A tryptophan on one of the target's helices marks this site, with a tyrosine and a valine nearby and acidic side chains all around. The target is a DUF5071 domain-containing protein from Acetobacter, possibly a single domain of it.

Target sequence: MKPVPASVFPLPFPDYKTETDKAVAIVKLGWPAVEPVLQHIVDWVSDRNDPVAHVFAPFLIDIGLPAALHIATALAGYDGWRKYTLLVDVVANSPQLAGVLRRELEMLAICPTENDAREEVAIQAREILHSMKS

Starting minibinder, 69 residues: SVRRRIRRLQRRLLYRGLGRDRFRRLRRYFRRMIAEGREEELEDILDNMSDDEFEELADELAEEFDDEA

In silico complex, binder last:
């Protein structure tokens, strides 16, 4: 993913898993200020289970809907690990995101790829769909 | 609730920072424990095991569960 120029976003984005101070500064700006790096935030959380991801994931849960497009893109991708991680860490913990992503969840539950099956993606999608049944 | 507790435990395992192969083995083992109603034991493991001990457990499970199907 391309770095975001300083002219577009004023804060340095984390490069290393321990740079939680950078992640904290970014989430303090909040939505909509973080819009230029929102895809970078979702990408980080999807692939990593590190201290920086631990800062970013609650932020995605809190802002909800703005993250939905980027999460949907990842759920339509190839990497079942990224899908599993986003489902467990973010979508399952945000009723707003789960609601908006219902179609994507249904597709993952019904039509998992082989990689999705290996990563238990269909299981997590079904669990989220069950939790949405009031 | 049990579902909420299970989701919390899954996130805690994810955040141990294990590589993908070790994570998959522990996730499978933990799912078995949950199916057996042993969520309290699982939480104790997450509370008390170090990262090195988790890696060792995952490696031991590979010897026992060397099944990639």
């Amino acid at each position: 993913m391309k770095p975001v120029p300083a002219s577009v976003f004023p804060l340095p984005f984390p490069d290393y898993k321990t740079e939680t101070d950078k992640a904290v500064a970014i989430v303090k700006l909040g939505w909509p200020a973080v819009e230029p790096v929102l895809q970078h935030i979702v990408d980080w959380v999807s692939d990593r289970n590190d201290p920086v991801a631990h800062v970013f994931a609650p932020f995605l849960i809190d802002i909800g809907l703005p993250a939905a497009l980027h999460i949907a893109t990842a759920l339509a991708g190839y990497d079942g690990w990224r899908k599993y991680t986003l489902l467990v860490d973010v979508v399952a913990n945000s009723p707003q995101l789960a609601g908006v992503l219902r179609r994507e969840l249904e597709m993952l539950a019904i039509c998992p790829t082989e990689n999705d099956a290996r990563e238990e993606v269909a299981i997590q999608a079904r669990e989220i769909l069950h939790s949405m049944k009031s | 609730s049990v579902r909420r507790r299970i989701r919390r435990l899954q996130r805690r395992l994810l955040y141990r920072g294990l590589g993908r192969d070790r994570f998959r083995r522990l996730r499978r083992y933990f799912r078995r424990m949950i199916a057996e109603g042993r969520e309290e034991e699982l939480e104790d493991i997450l509370d008390n095991m170090s990262d090195d001990e988790f890696e060792e457990l995952a490696d031991e499970l590979a010897e026992e569960f060397d099944d990639e199907a």

All structures were computed, and every verdict on binding came from a prediction about the interface, with nothing measured. The binder met the target through two arginine-rich helices. Every mutation was in the binder, and residues numbered 47 or higher below are the target's. Each round was compared with the reference, the best design so far.

## Round 1: positions 23 and 31

Phenylalanine 23 to methionine with arginine 31 to serine was predicted to be very harmful. On the second helix, Phe23 had rested against the target's Trp81 and Tyr84, while Arg31 had paired with Glu120 and touched Ile123. The variant could not be placed reliably, perhaps for want of the ring, the charge or both.

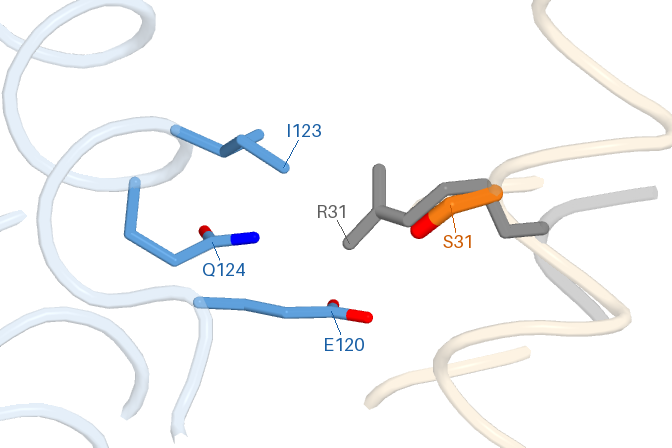
Arginine 31 to serine near Glu120, Ile123 and Gln124, with the old side chain gray, the new one orange and target residues blue. Throughout, dashed lines are the polar contacts of just the one model drawn; the description keeps to bonds found in a majority of the models.

## Round 2: positions 7 and 23

Arginine 7 to lysine and phenylalanine 23 to asparagine were together predicted to do severe harm. Arg7, on the first helix, had only grazed the target's Ala92 and Ser131. I suspect the asparagine, a small polar substitute for a ring lying against aromatics, but no dependable pose emerged.

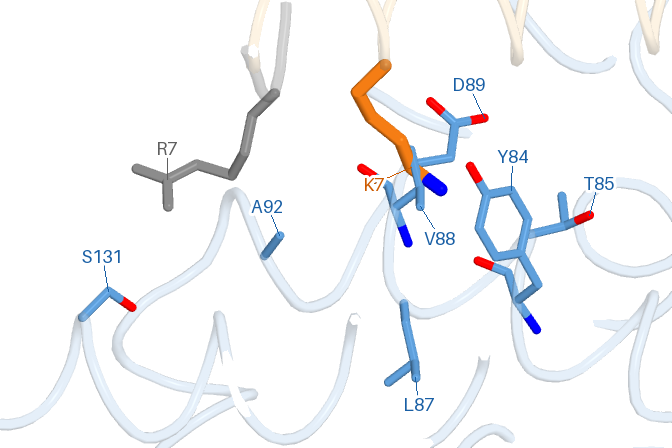
Arginine 7 to lysine, overlaid on the earlier pose, near Val88, Ala92 and Ser131.

## Round 3: positions 6 and 7

Isoleucine 6 to alanine with arginine 7 to glycine was predicted to be helpful, and became the reference. Neither new residue held a steady contact, but the binder shifted. The hydrogen bond to the target's Asn49 backbone passed from Leu14 to Arg11, Leu14 reached Trp81, and Arg3 packed against Glu127. Arg11 left Asn93, and Tyr15 lost its hydrogen bond to Asp89. The benefit may have come from this reseating.

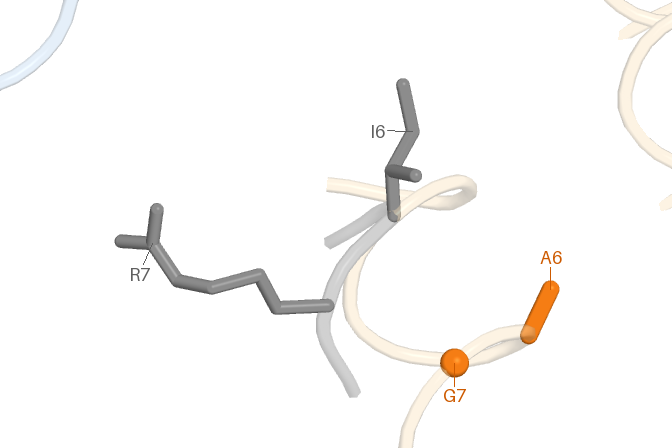
Arginine 7 to glycine and isoleucine 6 to alanine, with the old binder overlaid on the new pose.

## Round 4: positions 3 and 11

For arginine 3 to methionine plus arginine 11 to lysine, the prediction was strongly harmful. Arg3 had formed a salt bridge with the target's Glu127, and Arg11 one with Asp89, besides contacting Asn49 and Val88. No credible pose remained. Removing one charge while shortening the other may have left the first helix poorly anchored.

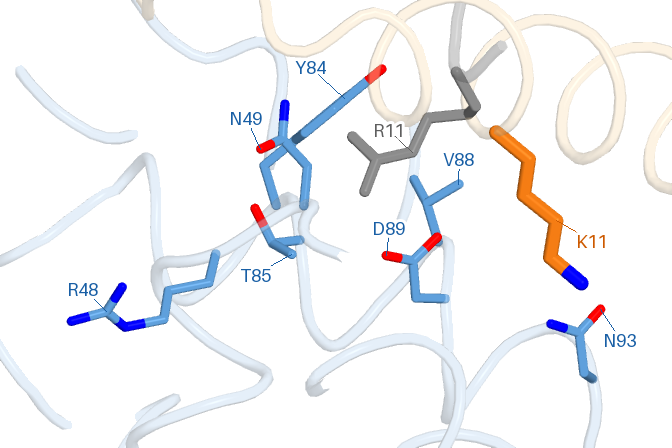
Arginine 11 to lysine near Asn49, Val88 and Asp89.

## Round 5: positions 20 and 31

Arginine 20 to histidine with arginine 31 to tyrosine was predicted to be very harmful. Arg20 had engaged both the side chain and backbone of the target's Asp47 and lain against Trp81. Neither ring offers arginine's dependable positive charge for Asp47 or Glu120, which may explain the uncertain placement.

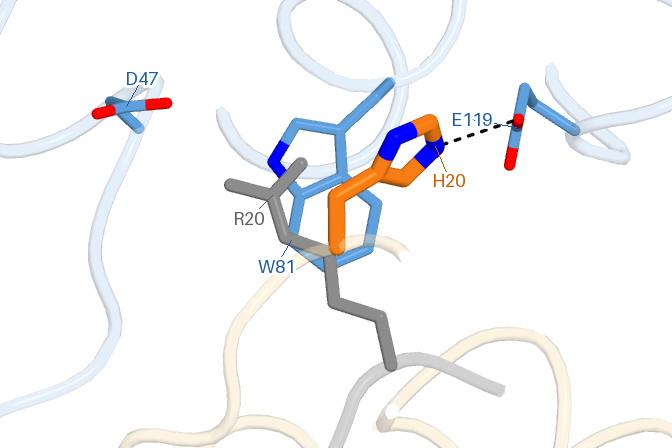
Arginine 20 to histidine near Asp47, Trp81 and Glu119.

## Round 6: positions 3, 20, 24 and 27

Arginine 3 to methionine, arginine 20 to alanine, arginine 24 to leucine and arginine 27 to lysine were jointly predicted to be severely harmful. Arg24 had touched the target's Trp81 and paired with Glu119. Arg27 had lain on Tyr84, bridged Glu119 and Glu120, and hydrogen-bonded to the Glu119 backbone. With so much charge removed, the loss of a clear pose could not be assigned to any one mutation.

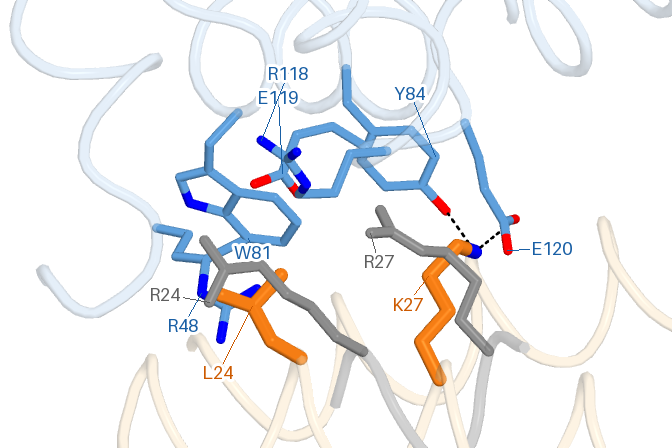
Arginine 27 to lysine and arginine 24 to leucine near Trp81, Tyr84, Glu119 and Glu120.

## Round 7: positions 3 and 20

Arginine 3 to tyrosine and arginine 20 to glutamate came out as very harmful in the prediction. Tyrosine could not replace the salt bridge to the target's Glu127, and glutamate would probably repel Asp47. The model found no convincing arrangement.

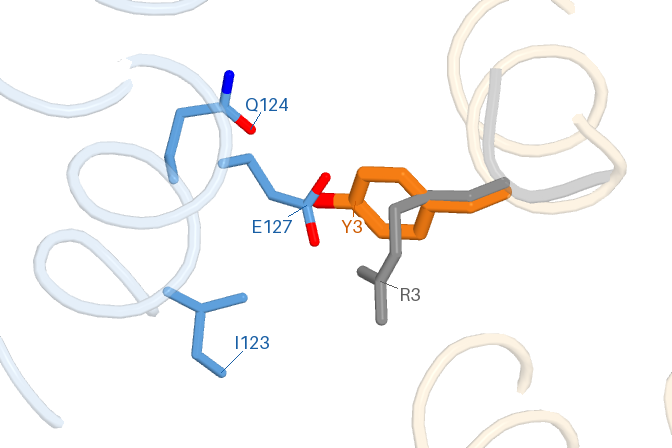
Arginine 3 to tyrosine, overlaid on the earlier pose, near Ile123, Gln124 and Glu127.

## Round 8: positions 3, 14, 23 and 27

Great harm was predicted from combining arginine 3 to tyrosine, leucine 14 to tryptophan, phenylalanine 23 to proline and arginine 27 to leucine. Tryptophan might crowd Leu14's place against the target's Asn49 and Trp81, proline tends to break helices, and the arginines' salt bridges could no longer form. Any of these might explain why the pose became unreliable.

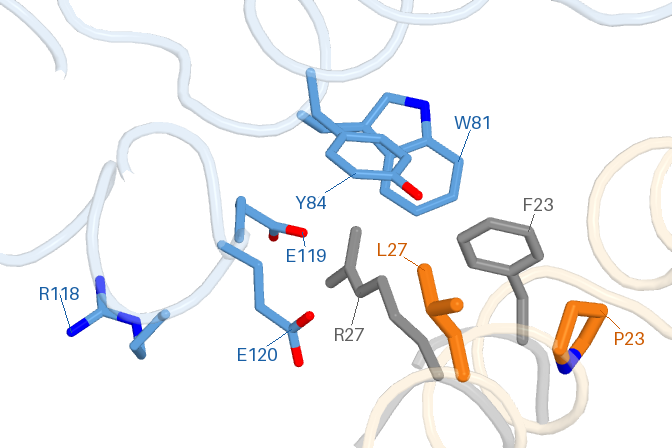
Arginine 27 to leucine and phenylalanine 23 to proline, overlaid on the earlier pose, near Trp81, Tyr84, Glu119 and Glu120.

## Round 9: positions 11 and 31

Arginine 11 to glutamate with arginine 31 to tryptophan was predicted to be highly harmful. In the old pose, this would set an acid opposite the target's Asp89 and a neutral ring opposite Glu120. Both were plausible reasons why no trustworthy complex formed.

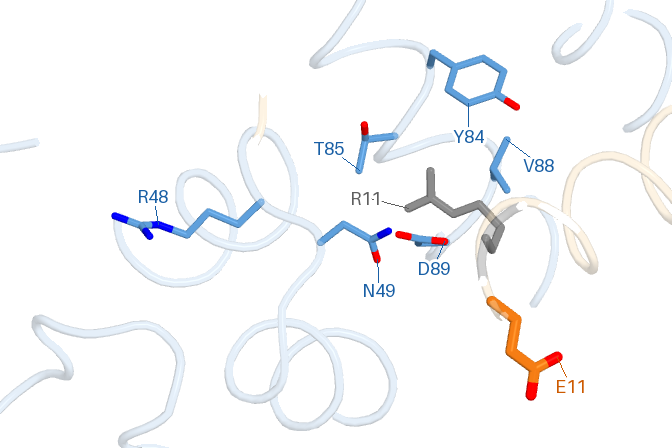
Arginine 11 to glutamate near Asn49, Val88 and Asp89.

## Round 10: positions 11 and 20

Arginine 11 to glutamine plus arginine 20 to lysine was predicted to be very harmful too. Glutamine has no charge for the target's Asp89, and lysine lacks the flat guanidinium that probably suited Asp47 and Trp81. The binder's position was left unresolved.

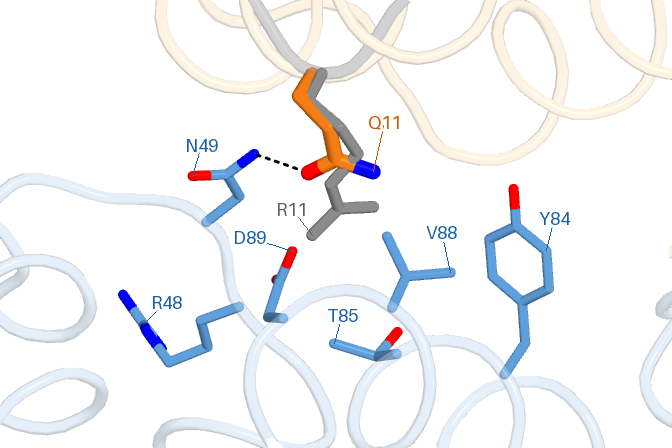
Arginine 11 to glutamine near Asn49, Val88 and Asp89.

## Round 11: positions 3, 4, 7 and 11

Arginine 3 to methionine, arginine 4 to histidine, glycine 7 to arginine and arginine 11 to lysine were together predicted to be helpful, giving a new reference. Met3 and His4 made no steady contact, but Arg7 took over the salt bridge to the target's Glu127, hydrogen-bonded to Gln124 and touched Val88. Lys11 kept the links to Asp89 and the Asn49 backbone. Arg31 gained a bridge to Glu127 while losing its packing on Glu120.

Met3 and Lys11 had fared badly in round 4, so the difference lay at positions 4 and 7, plausibly in Arg7's new contacts.

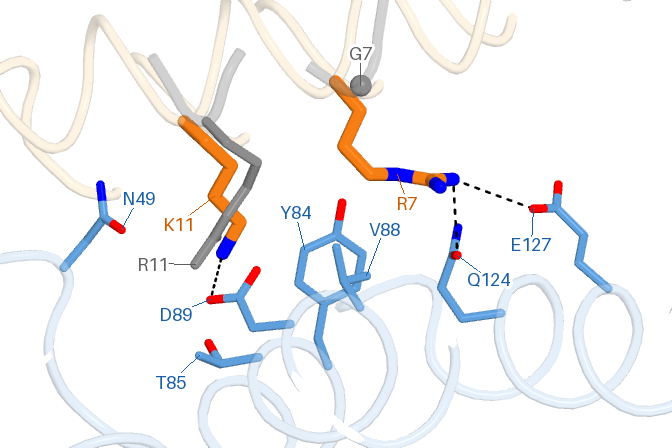
Arginine 11 to lysine and glycine 7 to arginine near Asn49, Asp89, Gln124 and Glu127.

## Round 12: positions 7 and 10

Arginine 7 to isoleucine with glutamine 10 to methionine was predicted to be helpful, and was carried forward as the reference. Ile7 only brushed the target's Tyr84, Val88 and Gln124, and position 10 still had no steady partner. His4 now hydrogen-bonded to Glu127, perhaps compensating for Arg7, while Arg27 lost its bridge to Glu120. These contacts did not readily explain the gain.

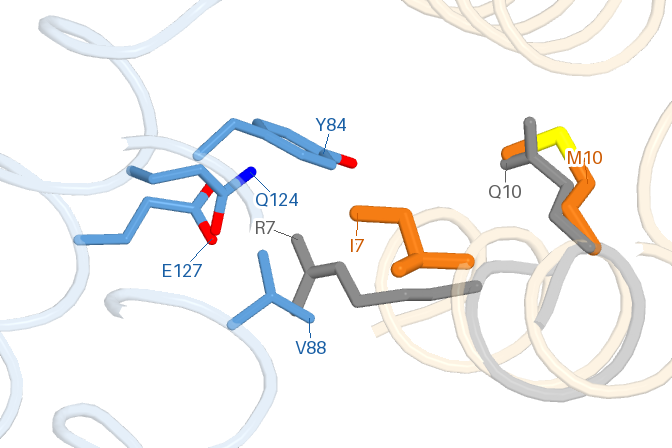
Arginine 7 to isoleucine and glutamine 10 to methionine near Tyr84, Val88, Gln124 and Glu127.

## Round 13: positions 4 and 11

Histidine 4 to proline and lysine 11 to serine made a very harmful pair in the prediction. Pro4 lost the hydrogen bond to the target's Glu127. Ser11 kept the Asn49 backbone bond but reached neither Val88 nor Asp89. Arg27 regained Glu120, apparently too little to offset the first helix's losses.

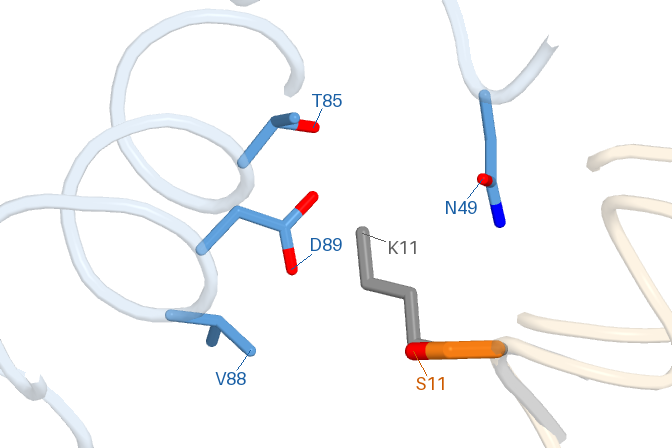
Lysine 11 to serine near Asn49, Val88 and Asp89.

## Round 14: positions 11 and 14

Lysine 11 to arginine with leucine 14 to methionine was predicted to be very harmful. Yet Arg11 kept the target's Asn49, Val88 and Asp89 as partners, Met14 still lay against Asn49 and Trp81, and Arg27 recovered Glu120. The contacts offered no explanation.

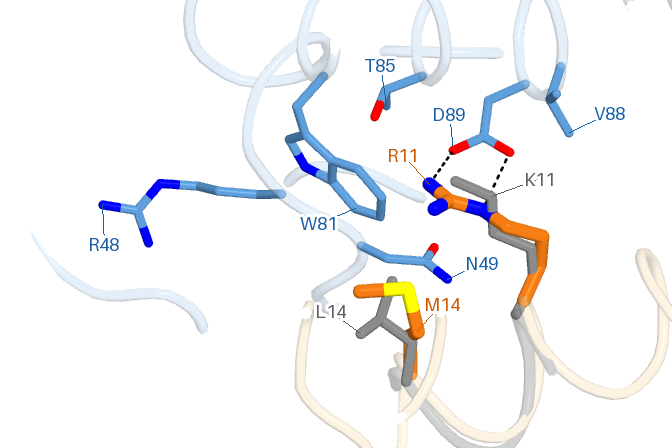
Lysine 11 to arginine and leucine 14 to methionine near Asn49, Trp81, Val88 and Asp89.

## Round 15: positions 24 and 27

The prediction for arginine 24 to tryptophan plus arginine 27 to lysine was again severe harm. Both arginines had converged on the target's Glu119. Tryptophan cannot form that salt bridge, and lysine may not hold side chain and backbone together. No well-defined pose survived.

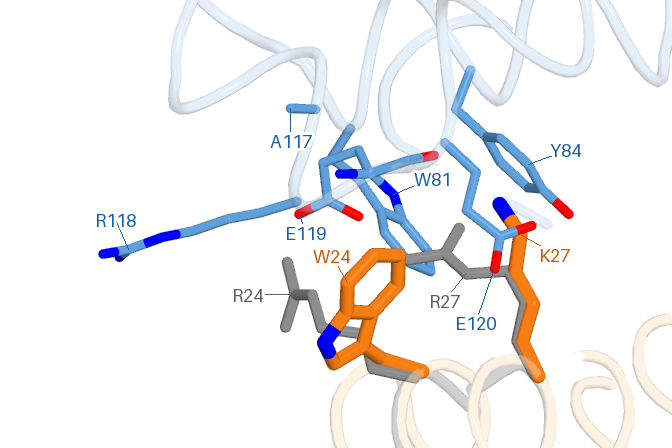
Arginine 27 to lysine and arginine 24 to tryptophan, overlaid on the earlier pose, near Trp81, Tyr84 and Glu119.

## Round 16: positions 11 and 15

Lysine 11 to threonine with tyrosine 15 to phenylalanine was predicted to be strongly harmful. Tyr15 had nestled against the target's Asn49, Asp50, Pro51 and His54. Phenylalanine keeps the ring, so I lean toward the lost Asp89 bridge as the cause, though without a reliable pose the hydroxyl's role stayed open.

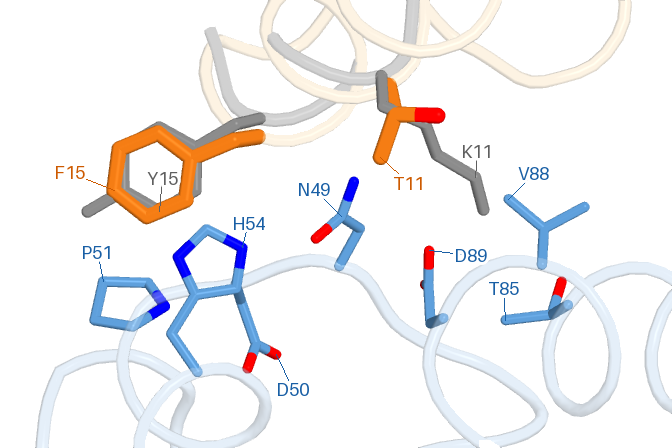
Tyrosine 15 to phenylalanine and lysine 11 to threonine near Asn49, Pro51, His54 and Asp89.

## What the target wants

The round 12 design was the best, predicted to be far better than the start and modelled with a confident interface. It carried Met3, His4, Ala6, Ile7, Met10 and Lys11.

Final sequence: SVMHRAIRLMKRLLYRGLGRDRFRRLRRYFRRMIAEGREEELEDILDNMSDDEFEELADELAEEFDDEA

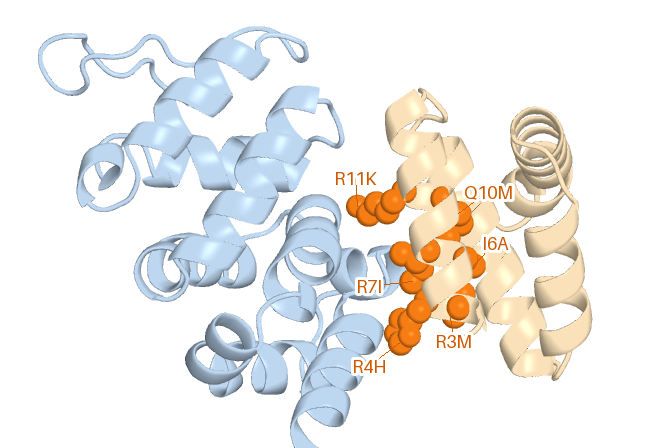
The final complex, with the target pale blue, the binder pale orange and side chains changed from the start as orange spheres.

The predictions favored hydrophobic packing surrounded by positive charge. On the binder's second helix, that meant Phe23 against the target's Trp81 and Tyr84, with arginines at 20 for Asp47, at 24 and 27 for Glu119, and at 31 for Glu120. On the first helix, they favored a long cation at 11 for Asp89 (lysine in the best design), Leu14 against Trp81, Tyr15 by Pro51 and His54, and a polar partner for Glu127, finally His4. Positions 3, 6, 7 and 10 had room for uncharged residues.

The predictions argued against acids facing the target's carboxylates, short or neutral residues at 11, prolines in the helices, and replacing the second helix's contact residues, even arginine with lysine. Since mutations always came in groups, each of these preferences remains an inference.